Engineer: The target is the ribosome assembly RNA-binding protein YhbY from an Acidobacteriota bacterium.

Target sequence: MTLKKLNSKQRRILKQMSHHLKPLMQMGKDGASPAFIQELLEQLEHHELLKVRILNNCEWEKEAIEQILRDAEITLVQKVGHILTVYKESEEAPVINLPE

Starting minibinder: GEEEAKKEVEEIKRALKEGGNADKILKAFMQDLDKYMEIESLVEDLIEIFELLIEKSSKRIYVRFAAKMLLNVLKKKGASEELIERVEKLIEKA

The predicted pose of the binder on its target:
């Protein structure tokens, strides 16, 4: 299934839901490695919406990180400084209901 | 080194063929995938592993993602069109 783009209403809702979240994961010097993305996918299956902090020792360019997220079918909701807010609907137990 | 990575990949192939837990093997395989992708002589073995994982693993999104990573590496290194097409076909199957 190809990743569908969120409309502006859906994106705003996710941003609002994420305001109080603390980063759940940190991306260090290994960047968006296969191991990191595997863990991120597992966390998204549980949480659907979470924040990732990109640490100062991560040398990956932001564009490369964003492409990897797209390749993993993960939606980038917002980026503020070094914090990425990401979303992926749970395959087994979706709980976030986004209006059309 | 290359010799050790080759042995690891052969063990992964053997375990998948002998009915090992494909999802557990996939998890371990992805932890070392960066290392394996740096070794050009392993590319054929990696494709075979992906084919086995597509058949045996319930975690298809993870397999599809890992194959996309291999494709990106191959494109950056200027791999042949034939090899790139094989991996693209693999991704479509996942």
């Amino acid at each position: 299934m190809t990743l569908k783009k969120l409309n502006s209403k859906q994106r705003r809702i996710l941003k609002q839901m994420s305001h109080h979240l603390k980063p759940l994961m940190q991306m260090g010097k290994d960047g968006a490695s296969p191991a990191f993305i595997q863990e991120l996918l597992e966390q998204l299956e549980h949480h659907e919406l979470l924040k990732v902090r990109i640490l100062n020792n991560c040398e990956w360019e932001k564009e490369a990180i964003e492409q990897i997220l797209r390749d993993a079918e993960i939606t980038l909701v917002q980026k503020v400084g070094h914090i990425l807010t990401v979303y992926k609907e749970s395959e087994e137990a979706p709980v976030i209901n986004l209006p059309e | 080194g290359e010799e050790e990575a080759k042995k690891e990949v052969e063990e992964i192939k053997r375990a998948l063929k002998e009915g090992g837990n494909a999802d557990k093997i996939l998890k371990a395989f992805m932890q070392d995938l960066d290392k394996y992708m740096e070794i050009e002589s392993l590319v054929e073995d990696l494709i075979e592993i992906f084919e086995l994982l597509i058949e045996k693993s319930s975690k298809r999104i993870y397999v599809r993602f890992a194959a996309k990573m291999l494709l990106n590496v191959l494109k950056k290194k200027g791999a042949s069109e034939e090899l790139i097409e094989r991996v693209e076909k693999l991704i479509e199957k996942a």

Analyst: All structures and binding effects here are predicted, not measured.

Engineer: What does Asp34Gly do in the binder's second helix?

Analyst: The modelled interaction gets weaker. Glycine may loosen the helix, but neither this variant nor the starting design docks reliably, so contacts cannot explain it.

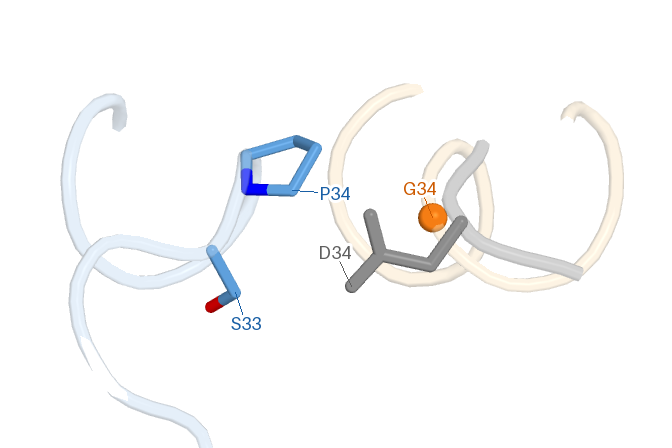
Asp34Gly, with the old side chain gray, the new residue orange, and target Ser33 and Pro34 blue. Dashes in these pictures mark polar contacts in a single prediction; only those that persist from model to model count as bonds in the text.

Engineer: And Met30His/Arg64Gln/Phe65His/Lys68Pro, across helices two and four?

Analyst: That is predicted to be damaging. Docking remains uncertain. Proline could disrupt helix four, though its effect cannot be separated from the rest.

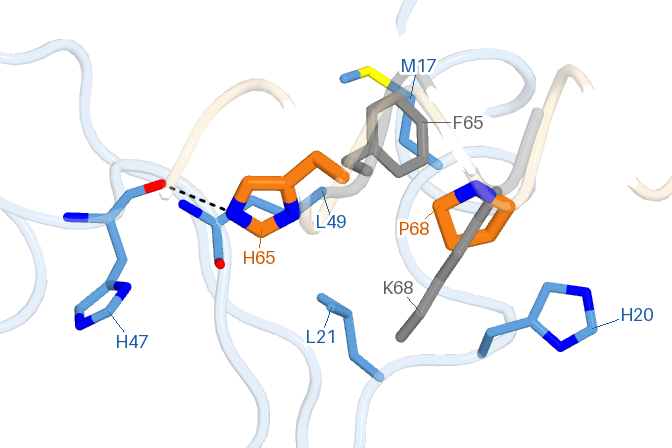
Phe65His/Lys68Pro with target Met17, His20, Leu21, His47 and Leu49, the old binder overlaid on the new pose.

Engineer: What about Asp34Val?

Analyst: Predicted binding weakens, with no dependable placement. Valine and glycine both remove a negative charge here, which might matter.

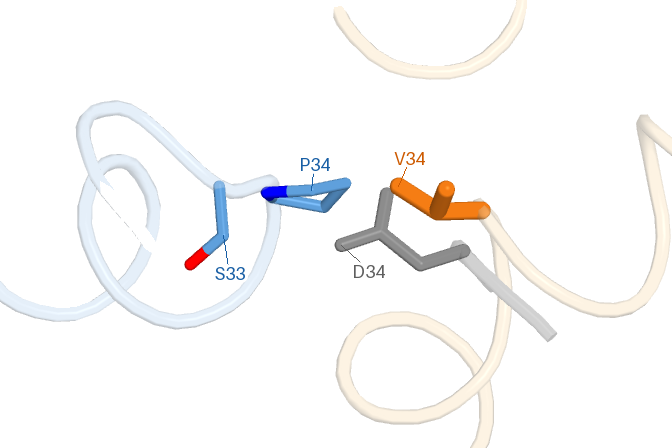
Asp34Val with target Ser33 and Pro34.

Engineer: How does Arg64Gly fare in helix four?

Analyst: It is predicted to be damaging. A long, positive side chain gives way to a flexible residue, and the binding site stays unresolved.

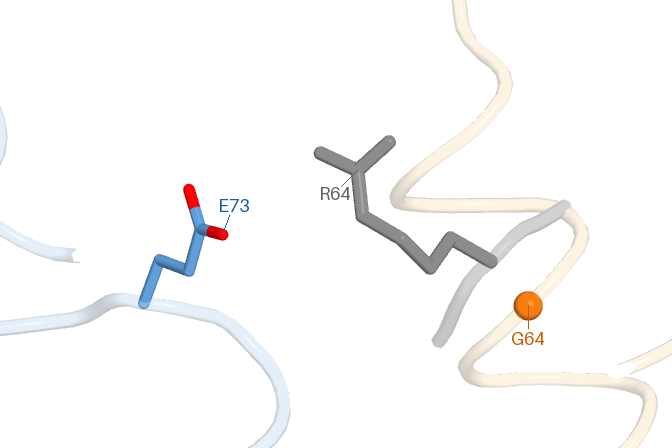
Arg64Gly with target Glu73.

Engineer: What happens with Lys27Val/Arg64Met/Phe65Trp/Met69Gly?

Analyst: The modelled interaction gets weaker. Helices two and four each lose a positive charge and their bulk is redistributed, but there are no trustworthy contacts to interpret.

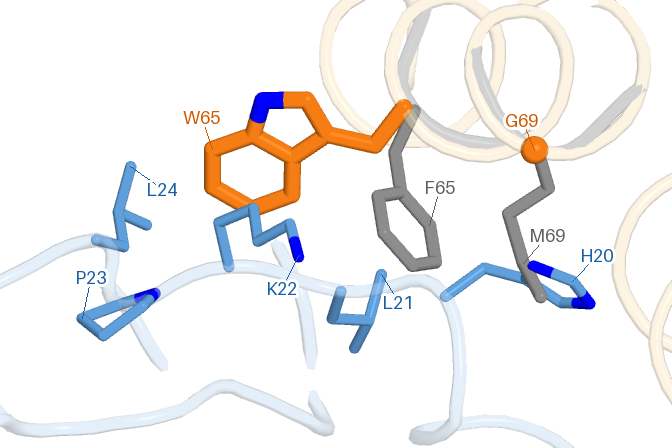
Phe65Trp/Met69Gly with target His20 through Leu24, the old binder overlaid on the new pose.

Engineer: And Met69Ile?

Analyst: Predicted binding is weaker, and docking is still unsettled. Branched isoleucine may suit helix four less well than methionine.

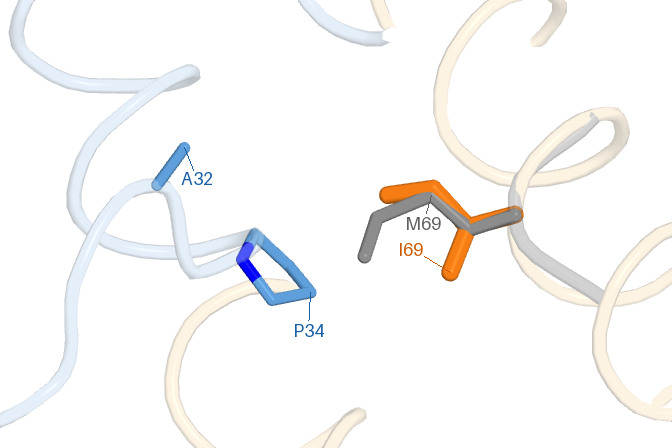
Met69Ile with target Ala32 and Pro34.

Engineer: What does Arg64His do?

Analyst: It too is predicted to be damaging. Like glycine, histidine gives up arginine's reach and dependable charge, a possible cause that the uncertain pose cannot confirm.

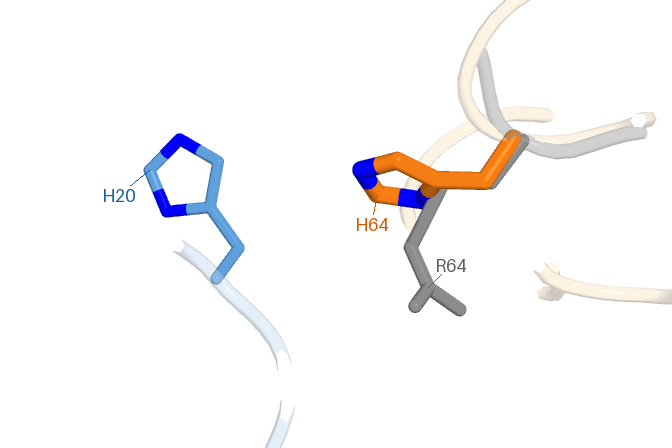
Arg64His with target His20, the old binder overlaid on the new pose.

Engineer: How about Leu26Ser/Lys27Leu/Met30Thr/Arg64His?

Analyst: The modelled interaction weakens. This rearranges helix two's polar and nonpolar residues without settling the docking, and includes a substitution already unfavorable alone. The starting sequence remains the best design so far.

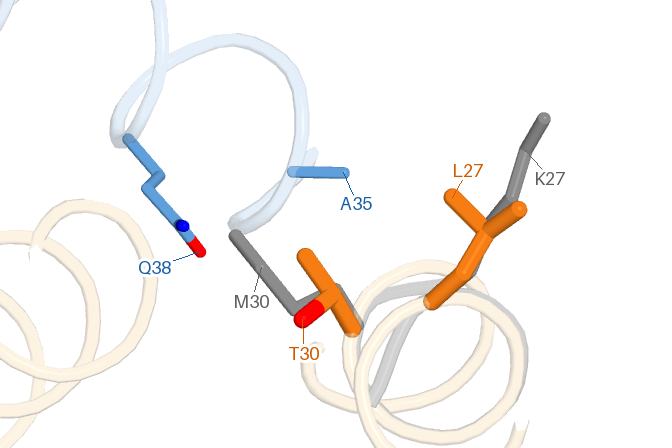
Lys27Leu/Met30Thr with target Ala35 and Gln38, the old binder overlaid on the new pose.

Engineer: And Lys68His?

Analyst: The prediction is weaker binding. Helix four trades a flexible, positive side chain for a shorter, mostly neutral ring, with no credible interface to explain the result.

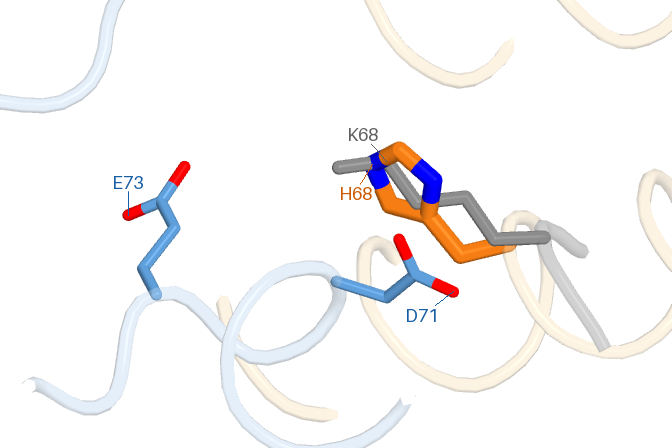
Lys68His with target Asp71 and Glu73.

Engineer: What about Ile61Thr?

Analyst: The modelled interaction gets stronger, making this the best design so far. The binder now adopts a well-defined pose, with Thr61 in helix four resting against target Leu41 and hydrogen bonding to target Glu91. Threonine plausibly suits this boundary between nonpolar and charged surface because it offers both a methyl group and a hydroxyl, whereas isoleucine's side chain cannot hydrogen bond.

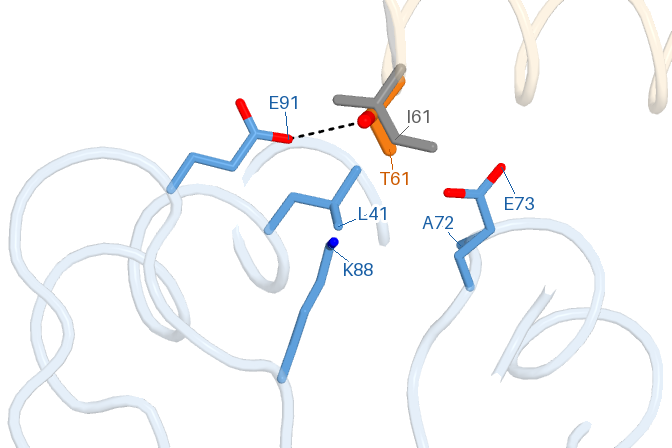
Ile61Thr with target Leu41, Ala72, Glu73, Lys88 and Glu91.

Engineer: With Thr61 in place, what does Phe65Glu do?

Analyst: It is predicted to be severely damaging. Binder Phe65 extends from helix four to target Pro34, Ile37, Ile68, Asp71 and Ala72. With glutamate, the defined pose disappears. Putting a negative charge into a mostly hydrophobic patch, beside an aspartate, is probably costly.

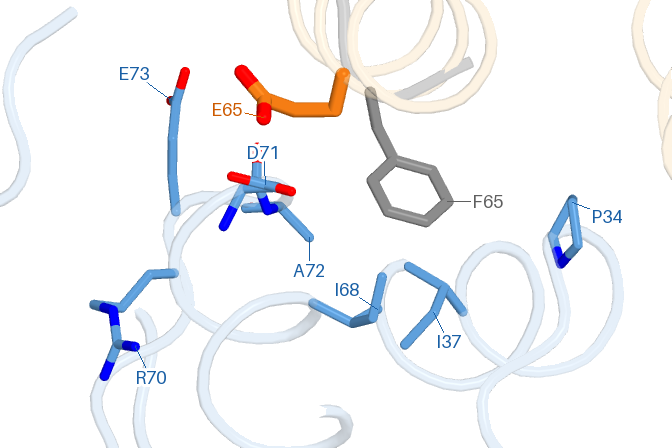
Phe65Glu overlaid on the earlier pose, with target residues including Pro34, Ile37, Ile68 and Asp71.

Engineer: And Gly1Ser/Ile25Val/Thr61Glu/Val63Ile?

Analyst: Predicted binding gets weaker. Binder Glu61 trades threonine's contacts for a salt bridge to target Lys88, but sits near the similarly charged target Glu91. Binder Phe65 also loses touch with target Pro34. Repulsion may outweigh the new bridge, although the other substitutions, which make no persistent target contact, could contribute.

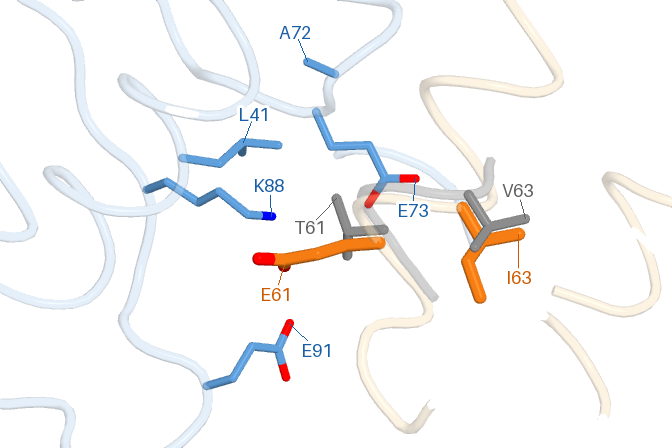
Thr61Glu/Val63Ile with target Leu41, Ala72, Glu73, Lys88 and Glu91.

Engineer: How does Leu33Ile/Tyr62Phe/Arg64Ala/Lys68Phe fare?

Analyst: The modelled interaction becomes much weaker, and reliable docking is lost. Beforehand, binder Leu33 touches target Pro34, while binder Tyr62 lies against target Gln38, Leu41 and Glu42, hydrogen bonding to that glutamate's backbone. Binder Arg64 forms a salt bridge with target Glu73, and binder Lys68 hydrogen bonds to the backbone of target Asp71. Removing positive charges facing this acidic patch is a plausible cause, but no substitution is isolated.

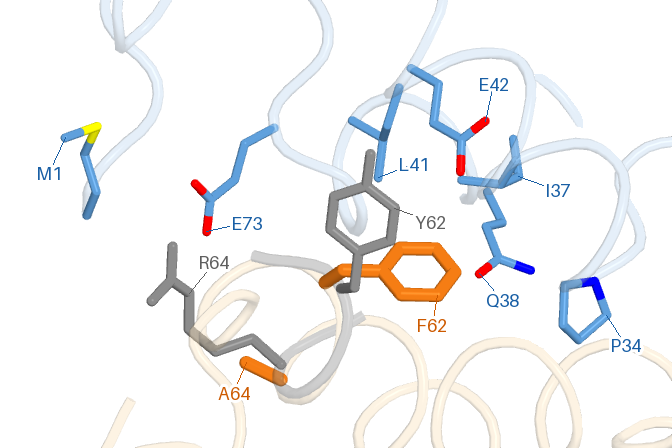
Tyr62Phe/Arg64Ala overlaid on the earlier pose, with target residues including Gln38, Leu41, Glu42 and Glu73.

Engineer: What happens with Met69Gln?

Analyst: It is predicted to be highly advantageous, and joins Thr61 in the best design so far. Methionine at this helix four position leans against target Ile68 and Asp71, whereas glutamine hydrogen bonds to that aspartate. An amide donor probably suits the acidic edge of the patch better than a nonpolar side chain. Isoleucine offers no such donor either, though that variant lacks Thr61.

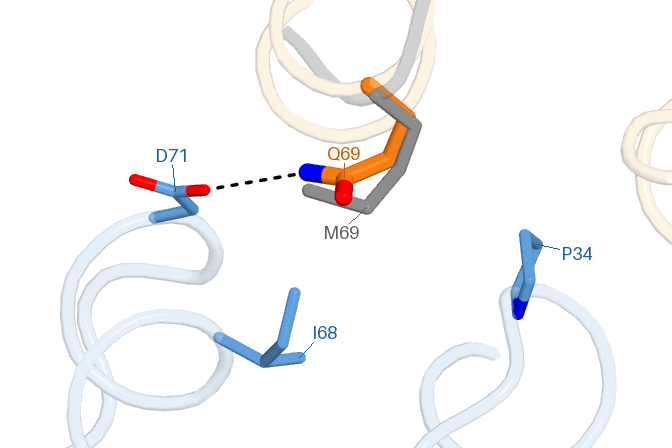
Met69Gln with target Pro34, Ile68 and Asp71.

Engineer: And Glu8Gln/Arg14Glu/Arg60Lys/Tyr62Met?

Analyst: The modelled interaction gets stronger, so all four are kept. Only position 62 consistently touches the target. Methionine retains tyrosine's packing against target Gln38 and Leu41 but gives up its contacts with Glu42. Elsewhere, binder Met30 now meets target Pro34, binder Thr61 meets target Lys88, and target Gln38 hydrogen bonds to binder Gln31 instead of the backbone of binder Lys27. Flexible methionine may let the helices settle differently, but the credit belongs to the whole set.

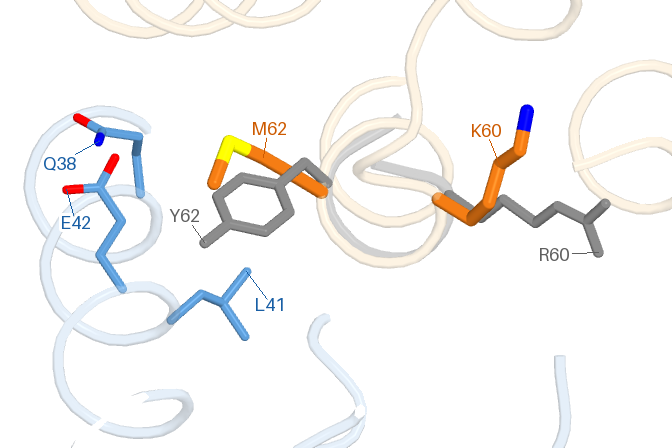
Tyr62Met/Arg60Lys with target Gln38, Leu41 and Glu42.

Engineer: What about Asp32Gly/Phe50Ile/Val87Ala/Lys89Glu?

Analyst: This variant is predicted to be advantageous and becomes the best design so far. These positions, in helices two, three and five, have no lasting target contact before or after. Binder Gln31 gains packing against target Ala35, perhaps through an adjustment of the fold, but the contacts do not reveal which substitution helps.

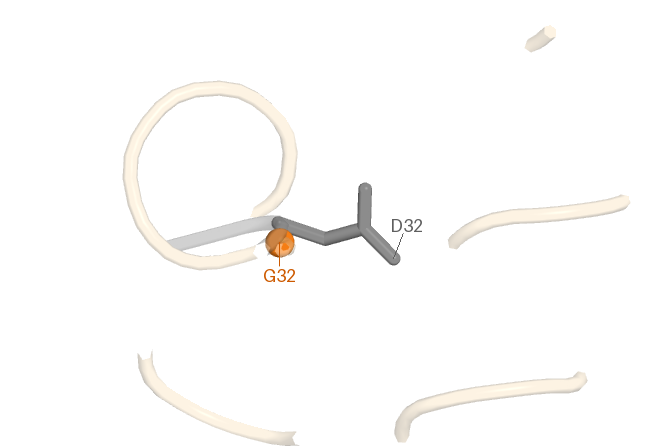
Asp32Gly, with no target residue close enough to be drawn.

Engineer: How does Lys27Arg/Phe65Gly/Gln69Met/Asn72Asp fare?

Analyst: Predicted binding gets much weaker, and the binder no longer has a clear placement. Beforehand, binder Lys27 lies against target Gln38 and forms a salt bridge with target Glu42, while binder Gln69 and Asn72 both hydrogen bond to target Asp71. Arginine keeps the charge, but glycine removes the ring covering the hydrophobic patch, methionine reverses a favorable substitution, and aspartate could repel target Asp71. Several losses probably combine.

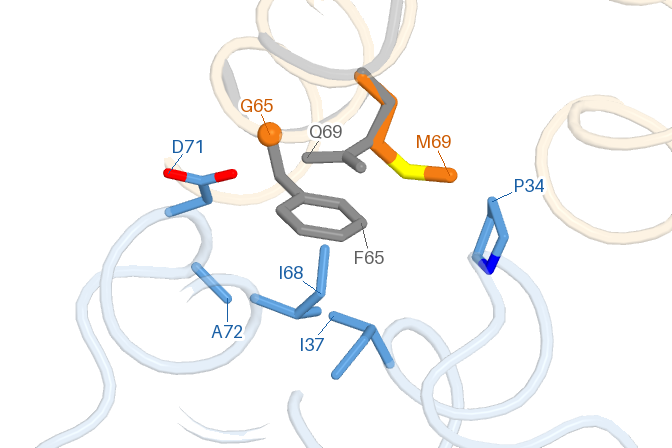
Phe65Gly/Gln69Met overlaid on the earlier pose, with target Pro34, Ile37, Ile68, Asp71 and Ala72.

Engineer: Which design is best overall?

Analyst: The one combining Ile61Thr, Met69Gln, Glu8Gln/Arg14Glu/Arg60Lys/Tyr62Met and Asp32Gly/Phe50Ile/Val87Ala/Lys89Glu. Its modelled interaction is much stronger than the starting design's, with a confidently placed interface.

Its sequence: GEEEAKKQVEEIKEALKEGGNADKILKAFMQGLDKYMEIESLVEDLIEIIELLIEKSSKKTMVRFAAKQLLNVLKKKGASEELIERAEELIEKA

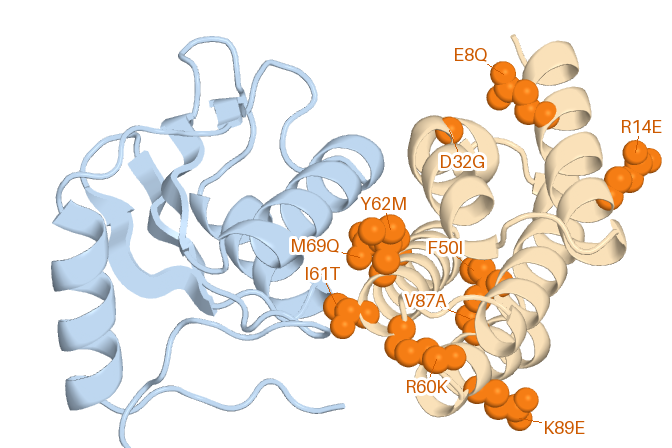
The final complex, with the target pale blue, the binder pale orange, and side chains that differ from the start as orange spheres.

Engineer: What does this target want from a binder?

Analyst: The predictions favor a hydrophobic center with polar partners around it, presented mainly by helix four. Binder position 65 suits a large nonpolar group, here phenylalanine, over target Pro34, Ile37, Ile68 and Ala72. Position 61 suits threonine, small and able to hydrogen bond, between target Leu41 and Glu91. Position 62 supplies packing and need not be aromatic.

Facing target Asp71 and Glu73, the favored design has neutral donors, Gln69 and Asn72, and positive side chains, Arg64 and Lys68. Binder Lys27 and Lys59 pair with target Glu42 and Glu92, respectively. From helix two, Met30, Leu33 and Asp34 cover target Pro34, while binder Gln31 hydrogen bonds to target Gln38.

Support is clearest for binder positions 61, 65 and 69, where single substitutions can be tied to contacts. The predictions disfavor charge at 65 and, less directly, acidic residues facing the target's acids, loss of positive charge at 64 and 68, and glycine or proline along helix four's binding face.